Engineer: The target is IraM, an anti-adapter protein from Escherichia coli. The site covers its amino terminus and the neighbouring strands and loops, and the binder is an antibody Fv.

Target: MKWIVIDTIIQPSCGISFSAIWGNMKMIIWYQSTIFLPPGSIFTPVKSGIILKDKEYPITIYNIAPFNKDLWSLLKSSQGCPP

Starting design: VH: EVKLEESGGGLVQPGGSMKLSCAASGFDEPLPFADWVRQSPEKGLEWVAEIISVGKTLAIHYAESVKGRFTVSRDDSKSSVYLQMNSLRAEDTGIYYCSGNNFDYWGQGTLVTVSA VL: QVVLTQSPGIMSASPGEKVTITCSASSSVYEIYWFQQKPGTSPKLWIYSTSNLASGVPARFRGSGSGTSYSLTISRMEAEDAATYYCQQLSSSKYTFGGGTKLEIK

Structure prediction before any mutation:
Amino acid sequence: MKWIVIDTIIQPSCGISFSAIWGNMKMIIWYQSTIFLPPGSIFTPVKSGIILKDKEYPITIYNIAPFNKDLWSLLKSSQGCPP
Amino acid sequence: EVKLEESGGGLVQPGGSMKLSCAASGFDEPLPFADWVRQSPEKGLEWVAEIISVGKTLAIHYAESVKGRFTVSRDDSKSSVYLQMNSLRAEDTGIYYCSGNNFDYWGQGTLVTVSA
Amino acid sequence: QVVLTQSPGIMSASPGEKVTITCSASSSVYEIYWFQQKPGTSPKLWIYSTSNLASGVPARFRGSGSGTSYSLTISRMEAEDAATYYCQQLSSSKYTFGGGTKLEIK
């Protein structure tokens, strides 16, 4: 299943990224990766990570939740690590 | 109720042109993924093209068999996806489906017949 | 380009029988989609990402596999399961479908 990144937040204090994405529905993912996923990135999740531009990259997903604009605004203004 | 509806199919001569439309209704916002898939007795299901659009991001891909002859586009103000087909061949004959949201939604299809 | 070969092309099953349809890829793929199509209708997404049932799909259906070998299994055949089933690969930017398996009720 293809996913597209709508927006991404990097929290340098804990090395965790947040992305608003569209897959089968609009979602927020909390993750750690060796690569940056800018807005417009198109990828496929697989068992060992993601496929981006026909190449596999490792990714650790900590949480997935339905997209909520108030939650997203809070995450953009927050400096803390995710729960 | 969400719905995809194709239109614009019909009879056309080889070398001719035709434009298919896919109207989306009942969605809260434009789907980022749209695909054209065709079906014929000889070839079965065959993916034709994709258009992926979110904000300023646009990605378009074509099957090798239609590259250079077909153009996919979308108009979010009309909630519609289009397939412009040029230089049509007999092997382009089939039912053309519009599909959305990673193939989760399908229209009923529109028949395209390319015959002399 | 990845070629998908479905087996069998046509099969029949009695109510209550276990049914297995296979999809073989010419090279390794990351995942397979399955579609159900009844005569006069469009395809319906049936199984996505190898093993996930689409909304409204009965629990008697199962998808499995990895690499080059994938299958759709019906634990107990029902009359409403008679249809043509197609697999689809998504490992490149260009999707390919299998040739289909027509499943008939005895």

Analyst: Every structure and effect on binding here is a computed estimate, with nothing measured. Numbering is sequential along each chain, not an antibody scheme. Binder residues are marked heavy or light, and the rest are the target's. Each step starts from the baseline, the best design so far.

Engineer: Briefly, what do heavy I52F and light Y30A, E31L and S92T do to binding?

Analyst: They are predicted to impair it greatly. In the baseline, heavy I52 rests on target I42, light Y30 covers V46 and I51, and light E31 hydrogen-bonds to the M1 backbone. Alanine would cover less, and leucine's side chain cannot make that bond. The variant has no reliable pose, so these reasons are inferences.

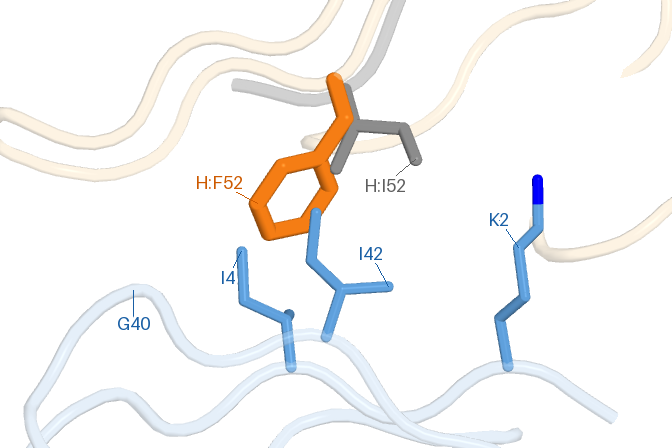
Heavy I52F overlaid on the baseline pose, with the old side chain gray, the new one orange, and target K2, I4, G40 and I42 blue. Each close-up shows one of several predicted models, with close polar atoms joined by dashes; the text counts only contacts that most of the models share.

Engineer: If the baseline acquires heavy T57N and N102D with light Y30N, which way does binding move?

Analyst: Sharply downward, in the prediction. Heavy N102 normally touches target M1 and bonds to the K2 backbone, and aspartate lacks its hydrogen-bond donor. The new asparagines may also suit hydrophobic I4, V46 and I51 poorly, though no dependable pose shows this.

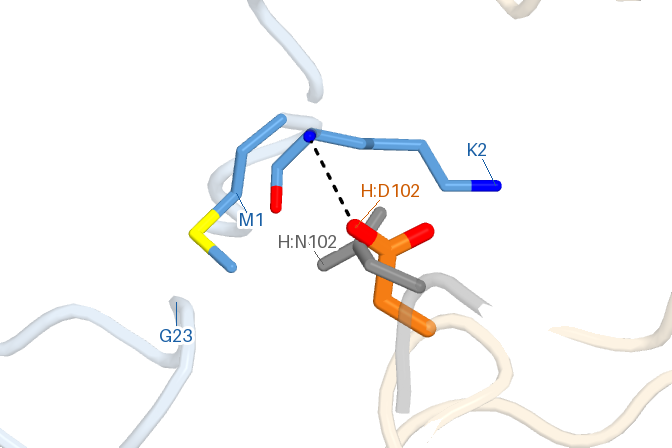
Heavy N102D beside target M1, K2 and G23.

Engineer: Would heavy P32F and N102T with light S49I and Y95D compromise the hold?

Analyst: Yes, the modelled hold suffers badly. The replacements alter heavy P32 against target W22, and both heavy N102 and light Y95, which hydrogen-bond to K2. With the binder's placement uncertain, none can be singled out.

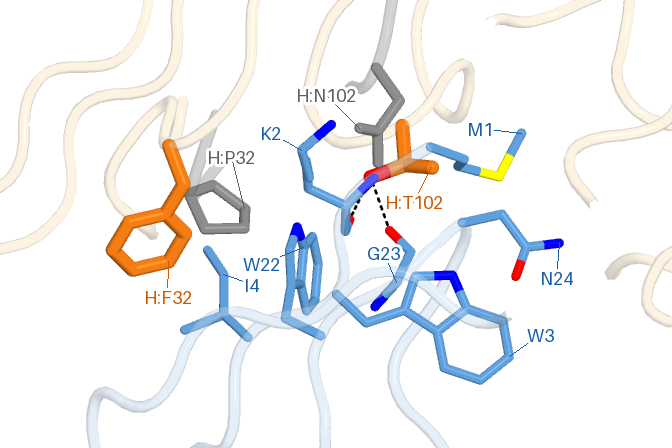
Heavy N102T and P32F with target M1, K2, I4 and W22.

Engineer: Could heavy E29W, T57S and N102D with light E31L tighten the hold?

Analyst: No, a much looser hold is expected. Tryptophan cannot keep the salt bridge from heavy E29 to target K26, and the backbone partners of M1 and K2 both change. Lost polar pairing is plausible, but no clear pose emerges.

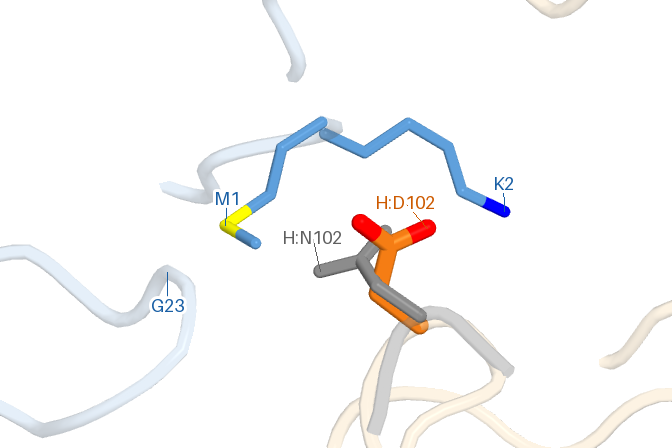
Heavy N102D overlaid on the baseline pose near target M1, K2 and G23.

Engineer: Does heavy S53G with light Y30H, Y33F and S93D sacrifice binding strength?

Analyst: No, predicted strength improves greatly, and this becomes the baseline. Light S93 only grazed target D54, whereas aspartate forms a salt bridge with K2. Light H30 still covers V46 and I51, and light F33 stays against M1 while giving up its hydrogen bond. Heavy G53 makes no steady contact, and heavy N101 gains a bond to target W22. The new charge pair may help, but this step does not isolate it.

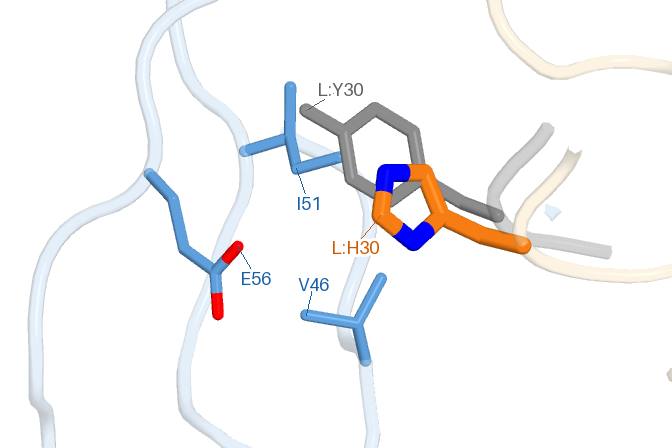
Light Y30H with target V46, I51 and E56.

Engineer: Do heavy F33R and I52M give the target a stronger partner?

Analyst: No, a far weaker one is predicted. Heavy F33 lies across target K2, W3, I4 and W22. Arginine would trade that ring for a positive charge near a lysine, which may be why the binder finds no settled position.

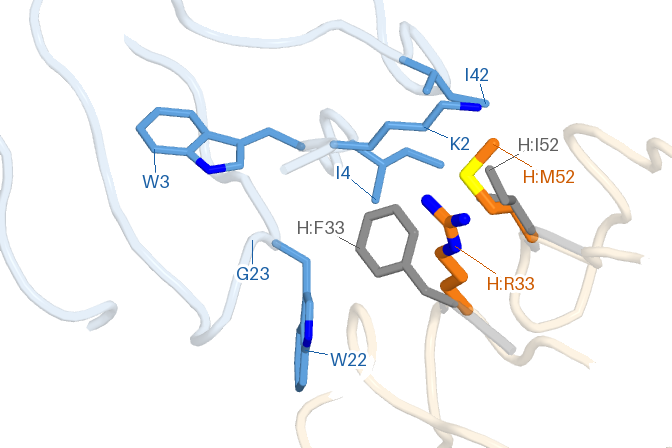
Heavy F33R and I52M overlaid on the baseline pose with target K2, W3, I4, W22 and I42.

Engineer: What about heavy F33R with light H30N?

Analyst: Computed binding is severely impaired. Light H30 loses the ring that meets target V46 and I51, and again there is no trustworthy pose. Heavy F33R is the shared suspect, although neither step has it alone.

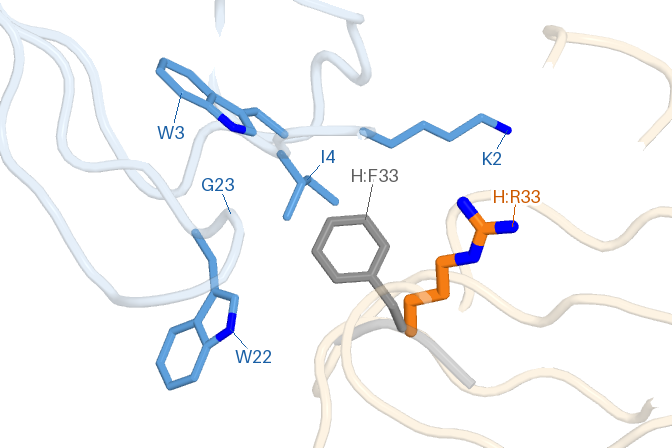
Heavy F33R overlaid on the baseline pose among target K2, W3, I4, W22 and G23.

Engineer: Suppose the baseline takes heavy I52G and V54Q with light S49Y. Where does binding go?

Analyst: Far downward, by prediction. Glycine removes the side chain resting on target I42, glutamine brings a polar group to I4, and tyrosine adds bulk where serine just brushed M1. Any could hurt, and the pose is unresolved.

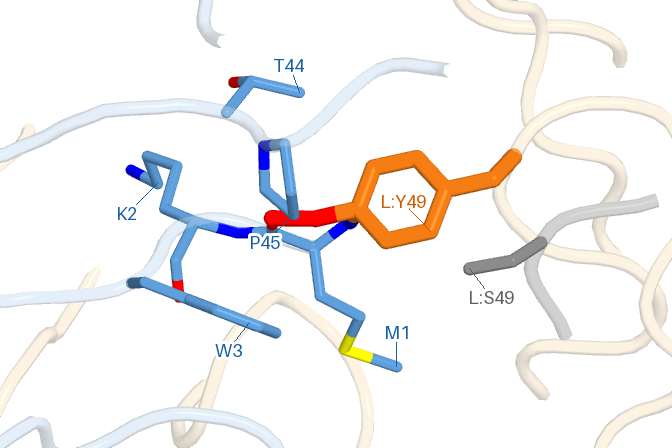
Light S49Y near target M1, K2, W3, T44 and P45.

Engineer: Are heavy P32V and A59L with light S92Q and D93E likely to compromise the hold?

Analyst: Yes, the predicted loss is large. Heavy V32 keeps target W22 but loses proline's contact with I4. Light E93 loses the K2 salt bridge despite its unchanged charge, suggesting that length matters, and heavy N101 loses a bond to the N24 backbone. New contacts, including heavy L59 on I42 and light Q92 on D54, do not compensate.

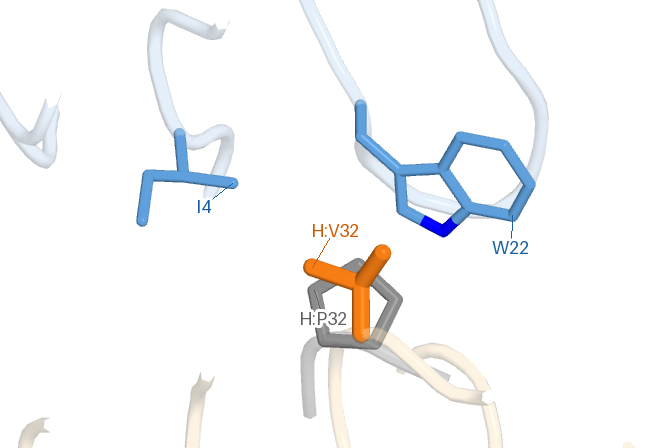
Heavy P32V with target I4 and W22.

Engineer: Could heavy A34M, L58R and D104Q give a tighter hold?

Analyst: Yes, the modelled hold tightens, and all three carry forward. None of these positions had a steady contact, and now only heavy Q104 skims target N24. Heavy N102 gains a bond to the G23 backbone while heavy F33 leaves W22. The contacts do not clearly explain the gain.

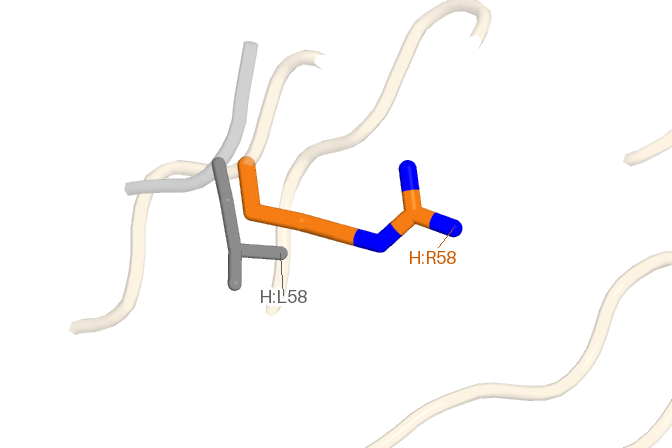
Heavy L58R, with no target residue close enough to draw.

Engineer: Do heavy V54A and light D93S cost binding strength?

Analyst: Yes, predicted strength falls. Alanine still touches target I4 but offers less hydrophobic surface, and serine gives up the K2 salt bridge. Heavy N102 also loses its bond to G23. Either replacement could be responsible.

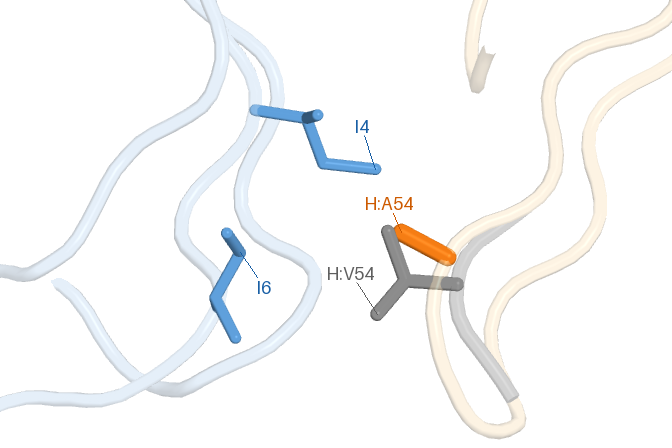
Heavy V54A beside target I4 and I6.

Engineer: Is the binder a stronger partner with heavy L31F and N101S plus light D93E and Y95P?

Analyst: No, it is computed to be much weaker. Heavy N101 bonds to target W22 and the N24 backbone, while the shorter serine only grazes G23 and N24. Glutamate at light 93 again misses K2, and neither heavy F31 nor light P95 keeps a steady contact.

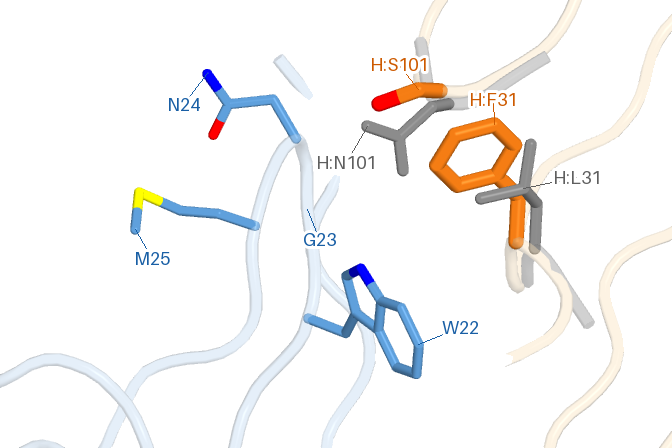
Heavy N101S and L31F with target W22, G23, N24 and M25.

Engineer: In short, how do heavy V54L and light I32V affect binding?

Analyst: They improve predicted binding, and both join the baseline. Leucine stays on target I4 and may fill the space there better, while light V32 has no steady target contact. Heavy R58 now settles against I4 and G40, although heavy N101 loses its bond to W22.

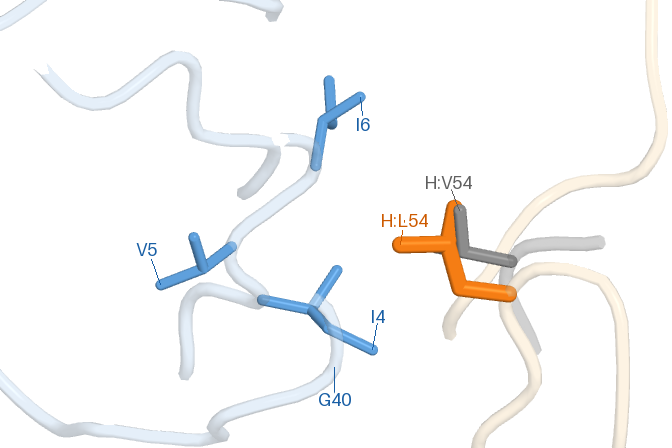
Heavy V54L with target I4, V5, I6 and G40.

Engineer: With heavy P32R and F33P, which direction would binding take?

Analyst: Steeply downward is the expectation. Heavy P32 and F33 together cover target K2, W3, I4, W22 and G23. Adding a charge and removing the aromatic ring probably spoils that fit, and no convincing pose remains.

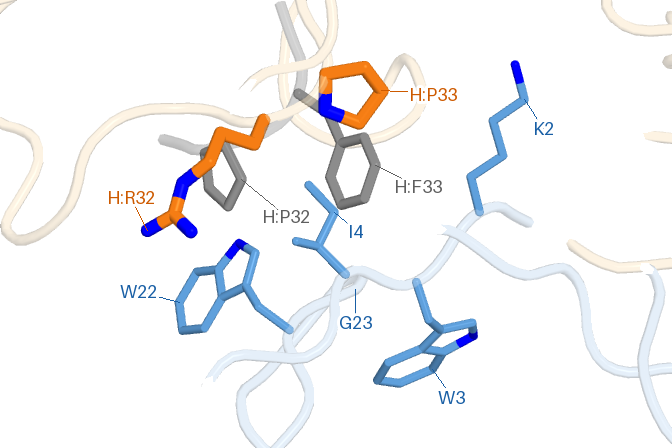
Heavy F33P and P32R with target K2, W3, I4, W22 and G23.

Engineer: Would heavy F33W and R58Q with light E31Q weaken the hold?

Analyst: Yes, the predicted hold is far weaker. Tryptophan may be too large for phenylalanine's place, but heavy R58 on target I4 and G40 and light E31 on the M1 backbone change too. Without a reliable pose, the cause stays open.

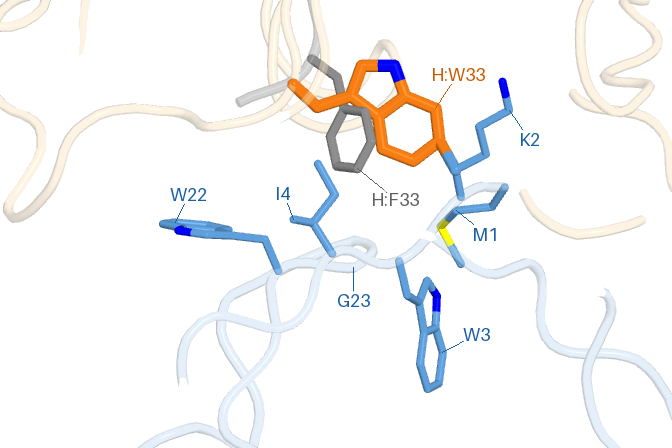
Heavy F33W among target M1, K2, W3, I4, W22 and G23.

Engineer: Could heavy G53S and R58L with light F33Y and S92N tighten it?

Analyst: No, the modelled hold loosens. Heavy L58 lacks arginine's contacts with target I4 and G40, and light Y95 loses its bond to K2. Light Y33 regains the M1 backbone bond, apparently without offsetting the losses. Heavy S53 has no steady contact, and light N92 only brushes D54.

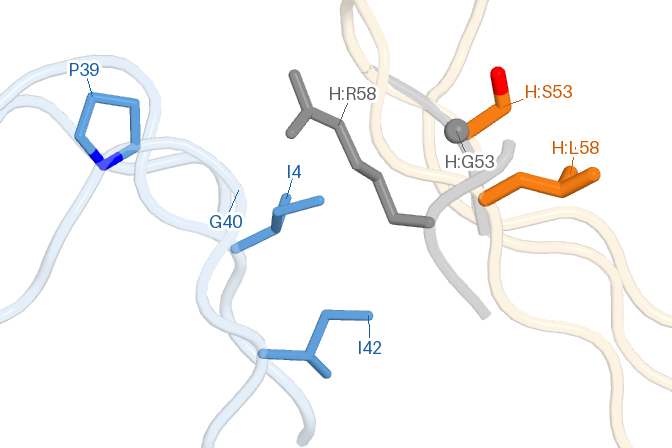
Heavy R58L and G53S with target I4, P39, G40 and I42.

Engineer: Which design comes out best overall?

Analyst: The one carrying heavy A34M, S53G, V54L, L58R and D104Q with light Y30H, I32V, Y33F and S93D. It is predicted to bind far better than the start, with a confidently modelled interface.

Final design: VH: EVKLEESGGGLVQPGGSMKLSCAASGFDEPLPFMDWVRQSPEKGLEWVAEIIGLGKTRAIHYAESVKGRFTVSRDDSKSSVYLQMNSLRAEDTGIYYCSGNNFQYWGQGTLVTVSA VL: QVVLTQSPGIMSASPGEKVTITCSASSSVHEVFWFQQKPGTSPKLWIYSTSNLASGVPARFRGSGSGTSYSLTISRMEAEDAATYYCQQLSSDKYTFGGGTKLEIK

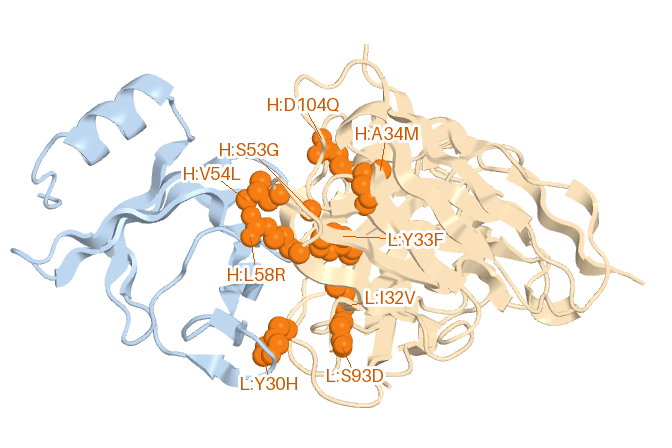
The final complex, with the target pale blue, the binder pale orange, and side chains that differ from the start as orange spheres.

Engineer: What does this target want from a binder?

Analyst: The predictions favor close hydrophobic packing around target I4, W22 and I42, supplied by heavy P32, F33, I52 and L54, with the long side chain of heavy R58 alongside. They also favor rings at light 30, over V46 and I51, and at light 33, against M1.

Around that packing they favor well-placed polar groups. Heavy E29 pairs with target K26, heavy E50 and light Y95 engage K2, and light E31 and heavy N101 and N102 bond to the target backbone. Designs with aspartate at light 93 fare better than those with serine or glutamate, though its salt bridge is not among the final contacts.

They disfavor replacing heavy P32 or F33, stripping the ring from light 30, and altering the backbone-bonding side chains. Since replacements always come in groups, each single-position preference remains an inference.